# Side-chain replacements in a minibinder against SsuB 1

The target was aliphatic sulfonates import ATP-binding protein SsuB 1.

Target sequence: MSTEPIAVSITGLRKSFGDKTVLDGVDLTIRRGEFVVLLGPSGTGKTTLLRLLTGLEVPDAGEVLVPGRRTTVYQEPRLIPSKRVLANVLVGLRRTRSNRAAGLAALAEVQLDGKADQWPATLSGGEAQRAALARALVREPELLLLDEPFAALDALTRLRMQDLVGDLVARHRPAVLMVTHDVDEAVRLADRVIVLDRGRFAVDTAITAPRPRERADPDILRYQTEFLAHLGVGGSDRRPIRSAS

Starting binder sequence: MEKVKIKEDDGEILEIPKESINGDFPEGYQFYARYKGQSLEIIAEPNPDNPLEFIDAFVVPPK

Predicted complex (target, then binder):
């Protein structure tokens, strides 16, 4: 586990926009098979970090090393409306029998095997996001970036999607960086949770609780309370909690 | 200056300098560009006969 190859290496990363420093010399290593969640309030640089990993932004200083095989799943699924579901899964891939079979298998993996010939407009929000996951995973990425992937889903659909994502990444074993503001998702899914605060990583905590993780579990509640405190939620008083378990 | 042609579903064509594109280009299906002062996020089919052309593009609207 801890001896897995490094997939992402960030060293001394700095980024500013005018006088606003968004990332102030951060370091991060993500290994293959490791699920890292980055928490932070809206507007704190979480999206900027993703953009730096995708190459949409250029660092002001430091180094970003990422795999060539990487893909992003966004809050909005971004399915091409003029293509059927299977064609969306296979976008960018040659239309061979082998690739078609892989696309159908990917759809079955996300419980959409009956939807291959449907149009994106006929899908629920959860189904559309499953299609986007299948599209990402059929490419066998070394790095999977998840940008608020559950934020547009209702509560029950969100829980089901979180479990699906957990199962998929356990099977495919990409390195994962998920960006979210939702502490419950972070503690449910992550191997490590990192809190971004004022351009720095205030917390980098391993989540050692075994899966499945129950929301009412005292260990899970302690993690949640800790991370909420670092985000400035739950009052003005930031009391230490019993951590490290 | 090499340019990449991005053909949207409606026939609109974006011509973006190759050096302004990052991400999965040219081997992937999603990539990113700075275009006319804006950051665009693009999902498109590569043209198998022309590596500087993409078709059936979904372009995230500018913010």
């Amino acid at each position: 586990m801890s001896t897995e190859p490094i997939a992402v290496s960030i060293t001394g990363l700095r980024k500013s926009f005018g006088d606003k420093t968004v990332l102030d010399g951060v370091d991060l290593t993500i290994r293959r098979g490791e699920f890292v969640v980055l928490l932070g309030p809206s507007g704190t640089g979480k999206t900027t970090l993703l953009r730096l990993l995708t190459g949409l932004e250029v660092p002001d200083a430091g180094e970003v090393l990422v795999p060539g095989r990487r893909t992003t799943v966004y809050q909005e699924p971004r399915l091409i409306p003029s293509k059927r579901v299977l064609a969306n899964v296979l976008v960018g891939l040659r239309r061979t029998r082998s690739n078609r079979a892989a696309g159908l298998a990917a759809l079955a993996e996300v419980q959409l095997d009956g939807k291959a010939d449907q149009w994106p407009a006929t899908l629920s929000g959860g189904e559309a996001q499953r299609a986007a996951l299948a599209r990402a995973l059929v490419r066998e990425p070394e790095l999977l970036l998840l940008d608020e992937p559950f934020a547009a889903l209702d509560a029950l659909t969100r829980l089901r999607m979180q479990d699906l994502v957990g199962d998929l990444v356990a099977r495919h074993r990409p390195a994962v960086l998920m960006v979210t503001h939702d502490v419950d998702e972070a503690v449910r899914l992550a191997d490590r949770v990192i809190v971004l605060d004022r351009g720095r990583f205030a917390v980098d905590t391993a989540i050692t609780a075994p899966r499945p993780r129950e929301r009412a579990d005292p260990d899970i509640l302690r993690y949640q309370t800790e991370f909420l405190a670092h985000l400035g939620v739950g009052g003005s008083d930031r009391r230490p909690i019993r951590s490290a378990s | 200056m090499e340019k990449v042609k991005i053909k949207e579903d409606d026939g609109e064509i974006l011509e973006i300098p190759k050096e302004s594109i990052n991400g999965d280009f040219p081997e992937g299906y999603q990539f990113y560009a700075r275009y006319k002062g804006q950051s665009l996020e693009i999902i498109a089919e590569p043209n198998p006969d022309n590596p500087l052309e993409f078709i059936d593009a979904f372009v995230v609207p500018p913010k």

All structures and outcomes described here were computed, and none was measured in an experiment.

## 1. E45D and F58K

The binder's strand residue E45 formed salt bridges with target K83 and R95, lay against V91 and hydrogen-bonded to the G92 backbone. On another binder strand, F58 covered target R78, I80 and P81. Predicted affinity was essentially unchanged, and the starting binder remained the parent sequence. The shorter D45 lost R95 but kept its other partners, while K58 touched only R78, suggesting that the lost contacts were dispensable here.

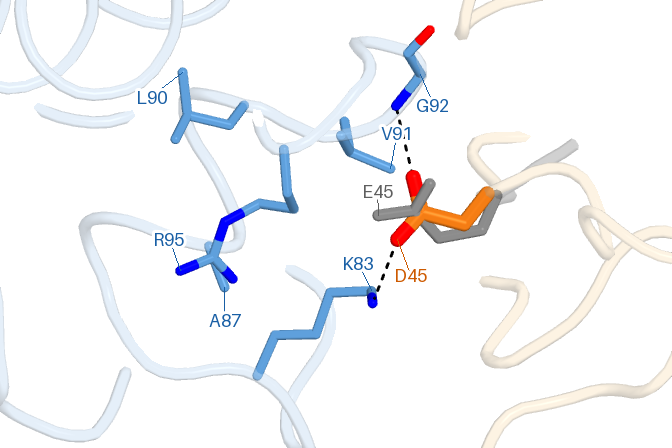
E45D near target K83, V91, G92 and R95, with the old side chain gray, the new one orange and target residues blue. These views use one predicted model apiece and draw its polar contacts as dashes; the discussion ignores those that don't recur across predictions.

## 2. Y32M

Binder Y32, on a strand, rested against target T54 and L56 and hydrogen-bonded to Y74. The calculation had no real preference, so tyrosine stayed. M32 kept only the L56 contact, which may have been enough nonpolar packing for this site.

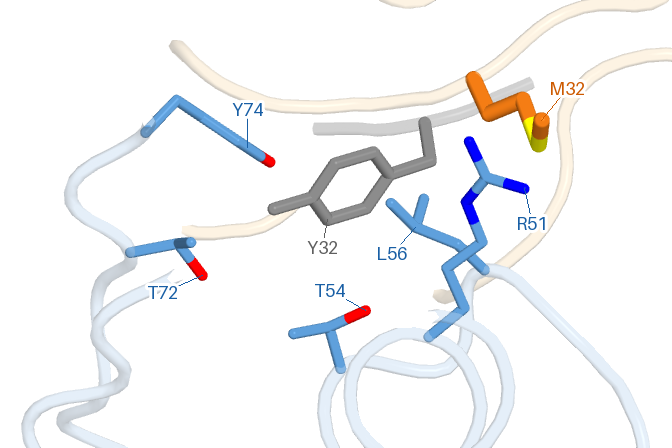
Y32M beside target T54, L56 and Y74.

## 3. Y32N and I43W

This design replaced Y32 again, along with the binder's strand residue I43, which touched target R78 and I80. Predicted affinity decreased. No reliable pose emerged; lost packing at position 32 or crowding by tryptophan could each have been responsible.

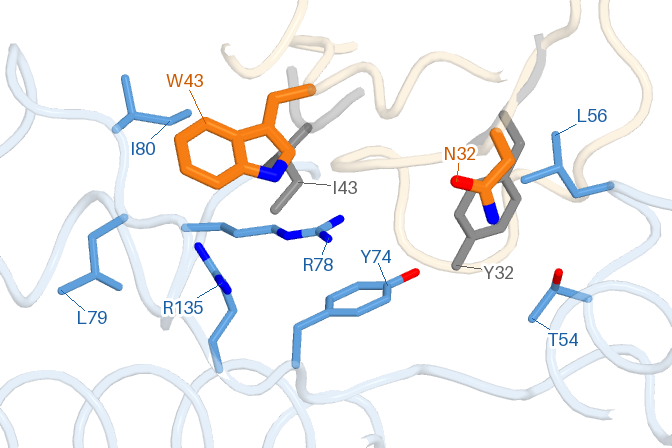
Y32N and I43W overlaid on the parent pose, near target L56, Y74, R78 and I80.

## 4. S39Y and E45L

Binder S39 lay against target L56, while E45, on the same strand, paired with target K83 and R95. The calculation strongly disfavored this design. The binder could not be placed with confidence. Removing an acid from between basic residues was a plausible cause, although the bulky tyrosine may have contributed.

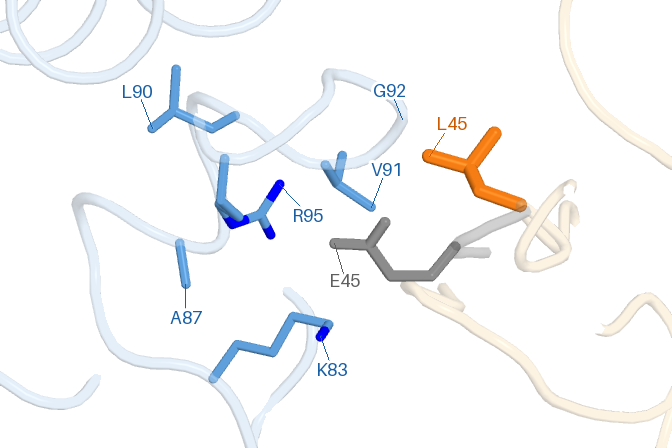
E45L overlaid on the parent pose, near target K83, V91 and R95.

## 5. F58K

The binder's F58, which covered target R78, I80 and P81, was now replaced alone. Predicted affinity held level, and the parent sequence was retained. K58 again touched only R78, so an aromatic ring appeared unnecessary.

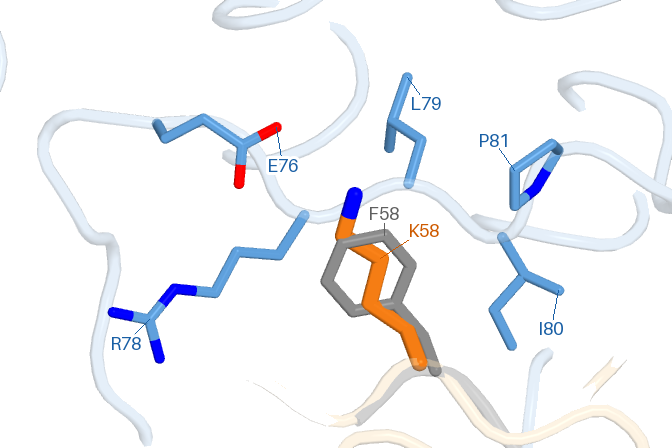
F58K beside target R78, I80 and P81.

## 6. E45V

Valine replaced binder E45, the salt-bridge partner of target K83 and R95. Predicted affinity was lower. There was no dependable pose to inspect, but the earlier tolerance of aspartate suggested that negative charge mattered more here than side-chain length.

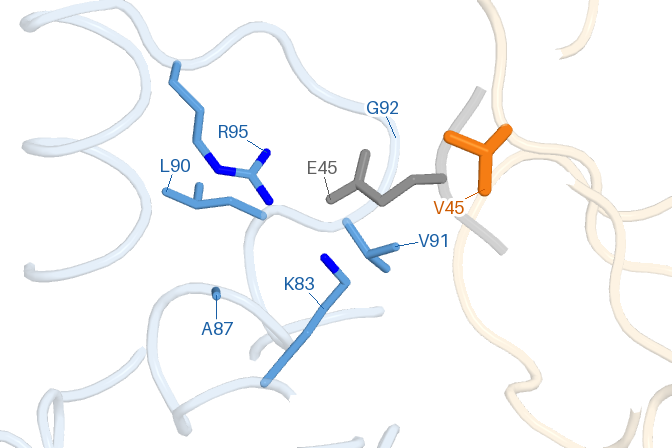
E45V overlaid on the parent pose, near target K83, G92 and R95.

## 7. Y29N and I43T

The binder's loop residue Y29 hydrogen-bonded to target T71 and leaned on V91, R135 and R139; binder I43 met target R78 and I80. The pair was disfavored by the calculation, and its pose was uncertain. Both replacements removed nonpolar surface, but their effects could not be separated.

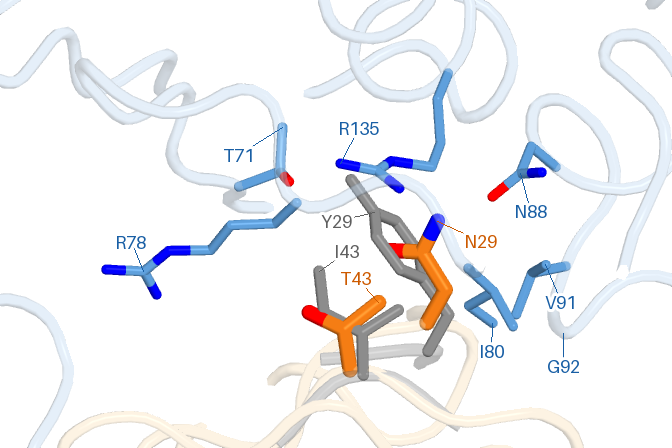
Y29N and I43T with target T71, R78, I80, V91 and R135.

## 8. R34Y

From its strand, binder R34 hydrogen-bonded to the backbone of target L56. Predicted affinity scarcely moved, and arginine was kept. Y34 made no persistent target contact, implying that the hydrogen bond contributed little.

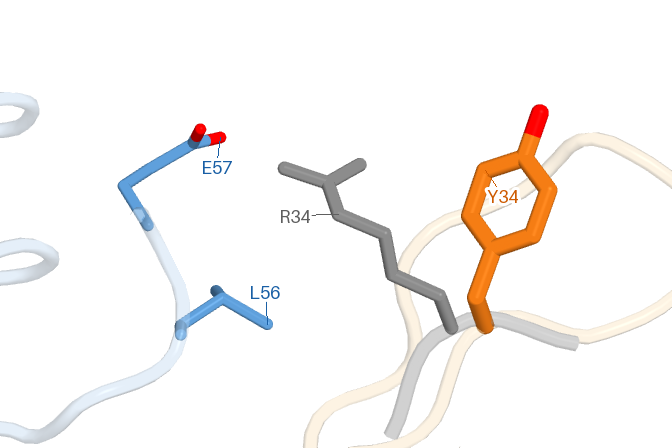
R34Y near target L56 and E57.

## 9. P62L

P62, in the binder's C-terminal loop, had no lasting contact with the target. Predicted affinity increased greatly, and this design became the parent sequence. L62 only grazed target R51, L56, Y74 and R78. Elsewhere, binder S39 gained a hydrogen bond to target R51, and binder R34 came close to that like-charged residue. These modest contacts hardly explained so large a change; removing proline may have freed the backbone to settle differently.

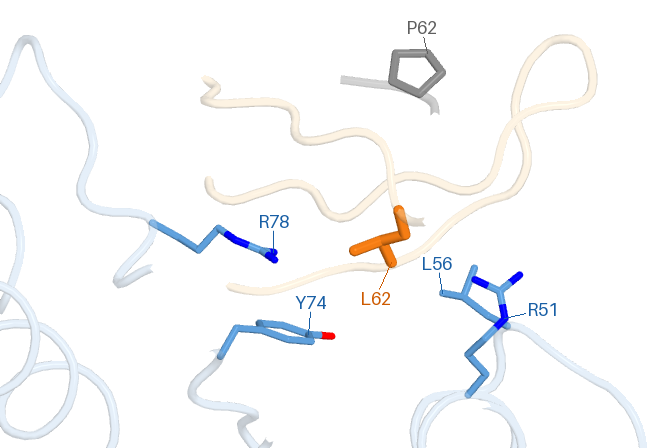
P62L near target R51, L56, Y74 and R78, with the earlier binder overlaid on the new pose.

## 10. E41V

The binder's strand residue E41 lay against target Y74 and formed a salt bridge with R78. With valine, predicted affinity was much lower. V41 still touched Y74, but the salt bridge disappeared, as did the hydrogen bond from binder S39 to target R51. The loss of charge pairing was the likeliest cause.

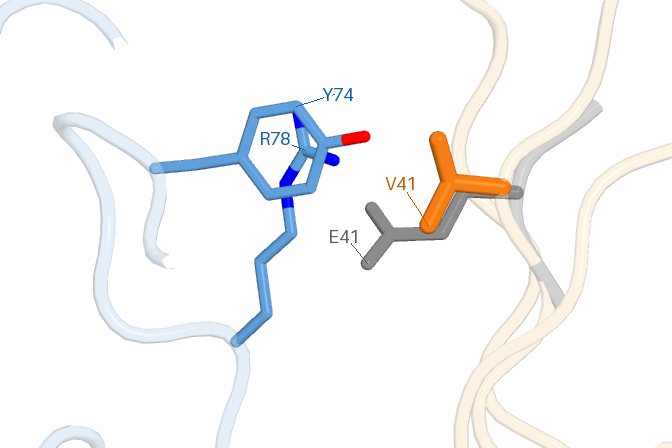
E41V beside target Y74 and R78.

## 11. G23P

G23, in a binder loop, lightly brushed target T54, G68 and R70. Predicted affinity decreased sharply. P23 held no stable contact, binder S39 lost its bond to target R51, and binder F58 lost its packing against target L79 and I80. Proline may have excluded a loop conformation open to glycine, disturbing the wider interface.

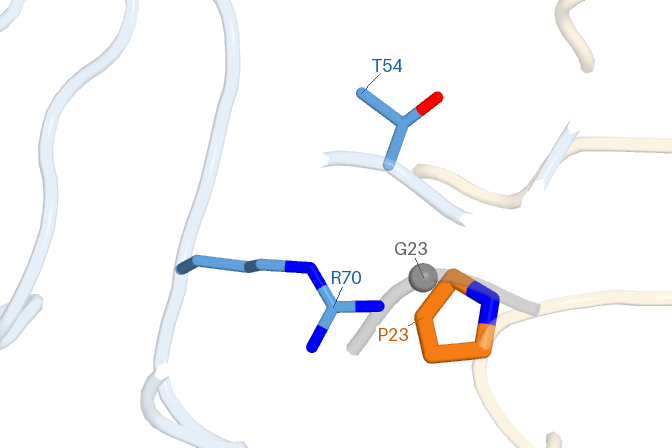
G23P near target T54 and R70.

## 12. F58L and V60T

In the parent sequence, binder F58 spanned target R78 through P81, and its strand neighbor V60 touched R78. The calculation favored the pair, and both replacements were carried forward. L58 contacted R78 and I80, T60 stayed against R78, and binder R34 regained its hydrogen bond to the target L56 backbone. A smaller residue at 58 or a more polar one at 60 may have suited the surroundings of R78; neither was tested alone.

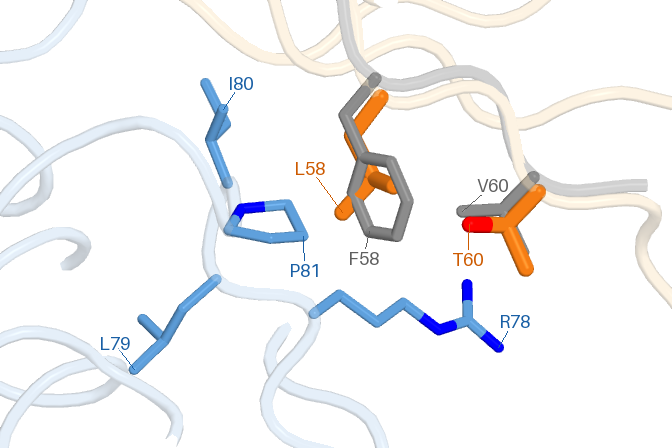
F58L and V60T with target R78, L79, I80 and P81.

## 13. L58R

Arginine replaced binder L58, which sat against target R78 and I80. Predicted affinity fell below that of the parent sequence. R58 nevertheless gained a salt bridge with target E76 and a hydrogen bond to the L79 backbone, keeping R78 but losing I80. The new polar contacts may not have repaid the cost of drawing a charged group out of water, although lysine had been tolerated in place of phenylalanine.

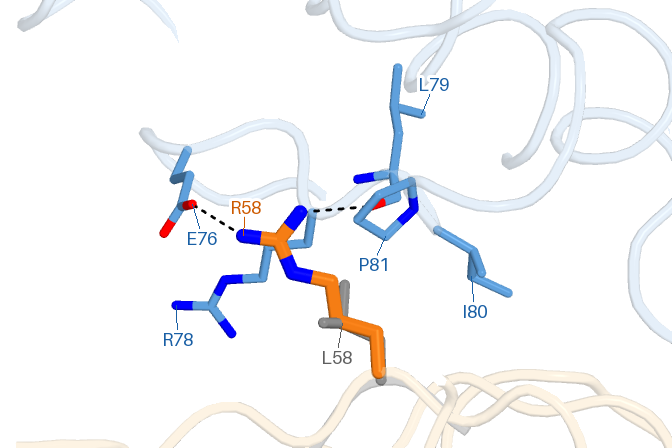
L58R among target E76, R78, L79 and I80.

## 14. Y29F and L58V

Binder Y29 rested on target T71, V91, R135 and R139, and binder L58 on target R78 and I80. This design was disfavored by the calculation. F29 kept the same partners, whereas V58 no longer reached R78. That pointed toward the shorter valine, without excluding a cost from the missing hydroxyl.

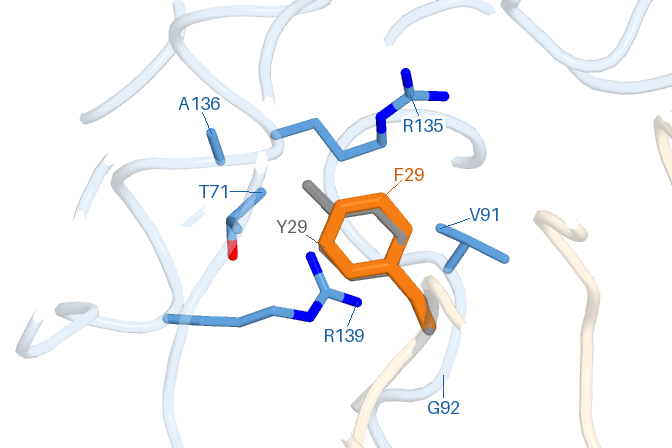
Y29F among target T71, V91, R135 and R139.

## 15. A44I and P46H

On either side of binder E45, A44 made marginal contact with target V91 and P46 lay against target G92. A large decrease in predicted affinity followed. No trustworthy pose was obtained, but either larger side chain might have crowded the strand's approach to this target loop.

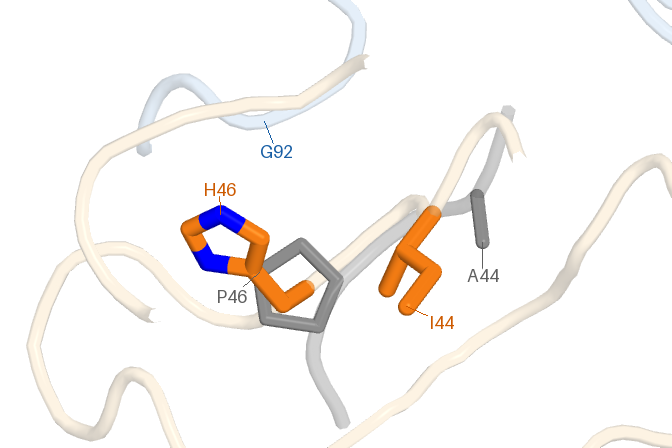
A44I and P46H overlaid on the parent pose, near target G92.

## 16. N22L and Y29G

The binder's loop residue N22 touched target G55 and hydrogen-bonded to its backbone, while binder Y29 lay across target T71, V91, R135 and R139. Predicted affinity was higher, and both replacements entered the parent sequence. L22 packed against target L56, while G29 only skimmed V91, G92 and R139. Binder D9 and I43 gained packing with target I80 and V91, respectively, although binder Q30 and Y32 lost some contacts. The gain could have come from leucine's nonpolar contact, from repositioning once the ring was gone, or from both.

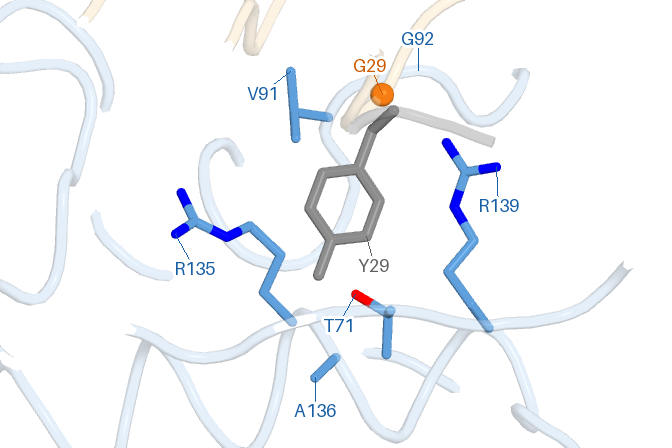
Y29G near target T71, V91, G92, R135 and R139.

## 17. E27Q and K63Q

Binder E27, in a loop, just reached target G92, and the binder's terminal K63 hydrogen-bonded through its backbone to target R51. The calculation ranked this design alongside the parent sequence, which was kept. Q27 still brushed G92 and Q63 had no consistent contact, suggesting that both positions were peripheral.

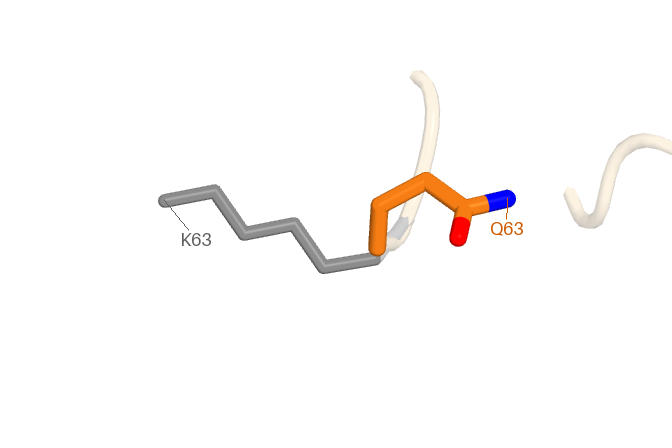
K63Q, with no target residue near enough to be drawn.

## 18. D9P and S39I

The binder's loop residue D9 touched target I80 and hydrogen-bonded to the side chain and backbone of S82; binder S39 hydrogen-bonded to target R51. Predicted affinity was about the same, and neither replacement was adopted. P9 lay against S82, and I39 against target R51 and L56, so added packing may have offset the lost hydrogen bonds.

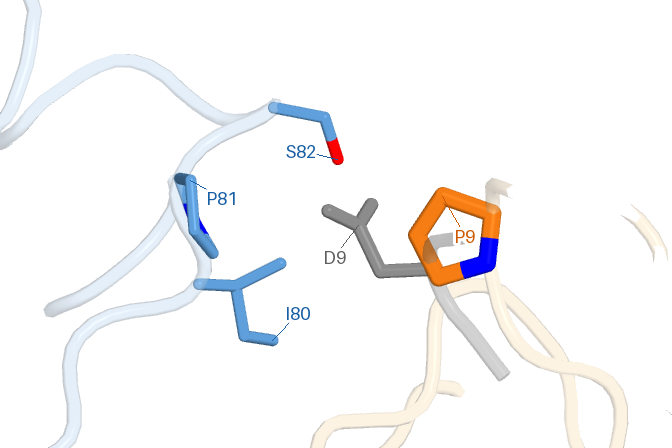
D9P beside target I80, P81 and S82.

## What the predictions favored

Design 16 ranked best, combining N22L, Y29G, F58L, V60T and P62L. Its interface was confidently modelled, and its predicted affinity was far higher than that of the starting binder.

Final binder sequence: MEKVKIKEDDGEILEIPKESILGDFPEGGQFYARYKGQSLEIIAEPNPDNPLEFIDALVTPLK

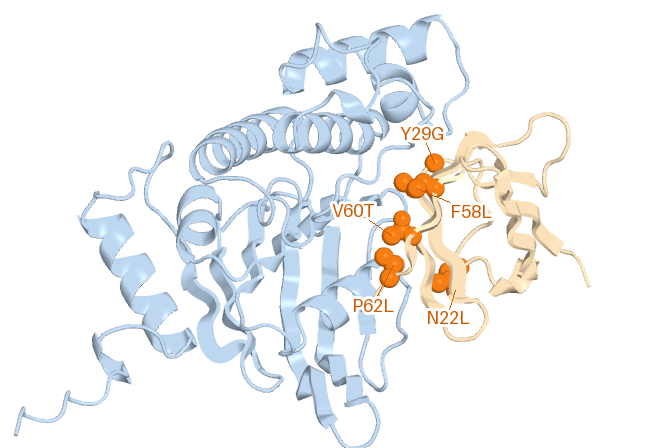
The final complex, with the target pale blue, the binder pale orange and side chains that differ from the start as orange spheres.

The predictions favored acidic binder residues facing the target's basic loops: E41 against R78, and E45 against K83 and R95, with aspartate tolerated at 45. Binder D56 also paired with target K83, and binder Q30 hydrogen-bonded to target T71 and T72, but neither was varied.

Around these charges, the calculation preferred leucine to proline at binder position 62, which finally packed against target L56 and Y74. It favored binder L58 with T60 beside target R78, and binder L22 with G29, though each was supported only as a pair. Binder position 32 accepted tyrosine or methionine against target L56.

The predictions argued against nonpolar residues at binder positions 41 and 45, proline at 23 and arginine in place of L58. They also disfavored enlarging 44 and 46 together, and both paired designs that replaced I43.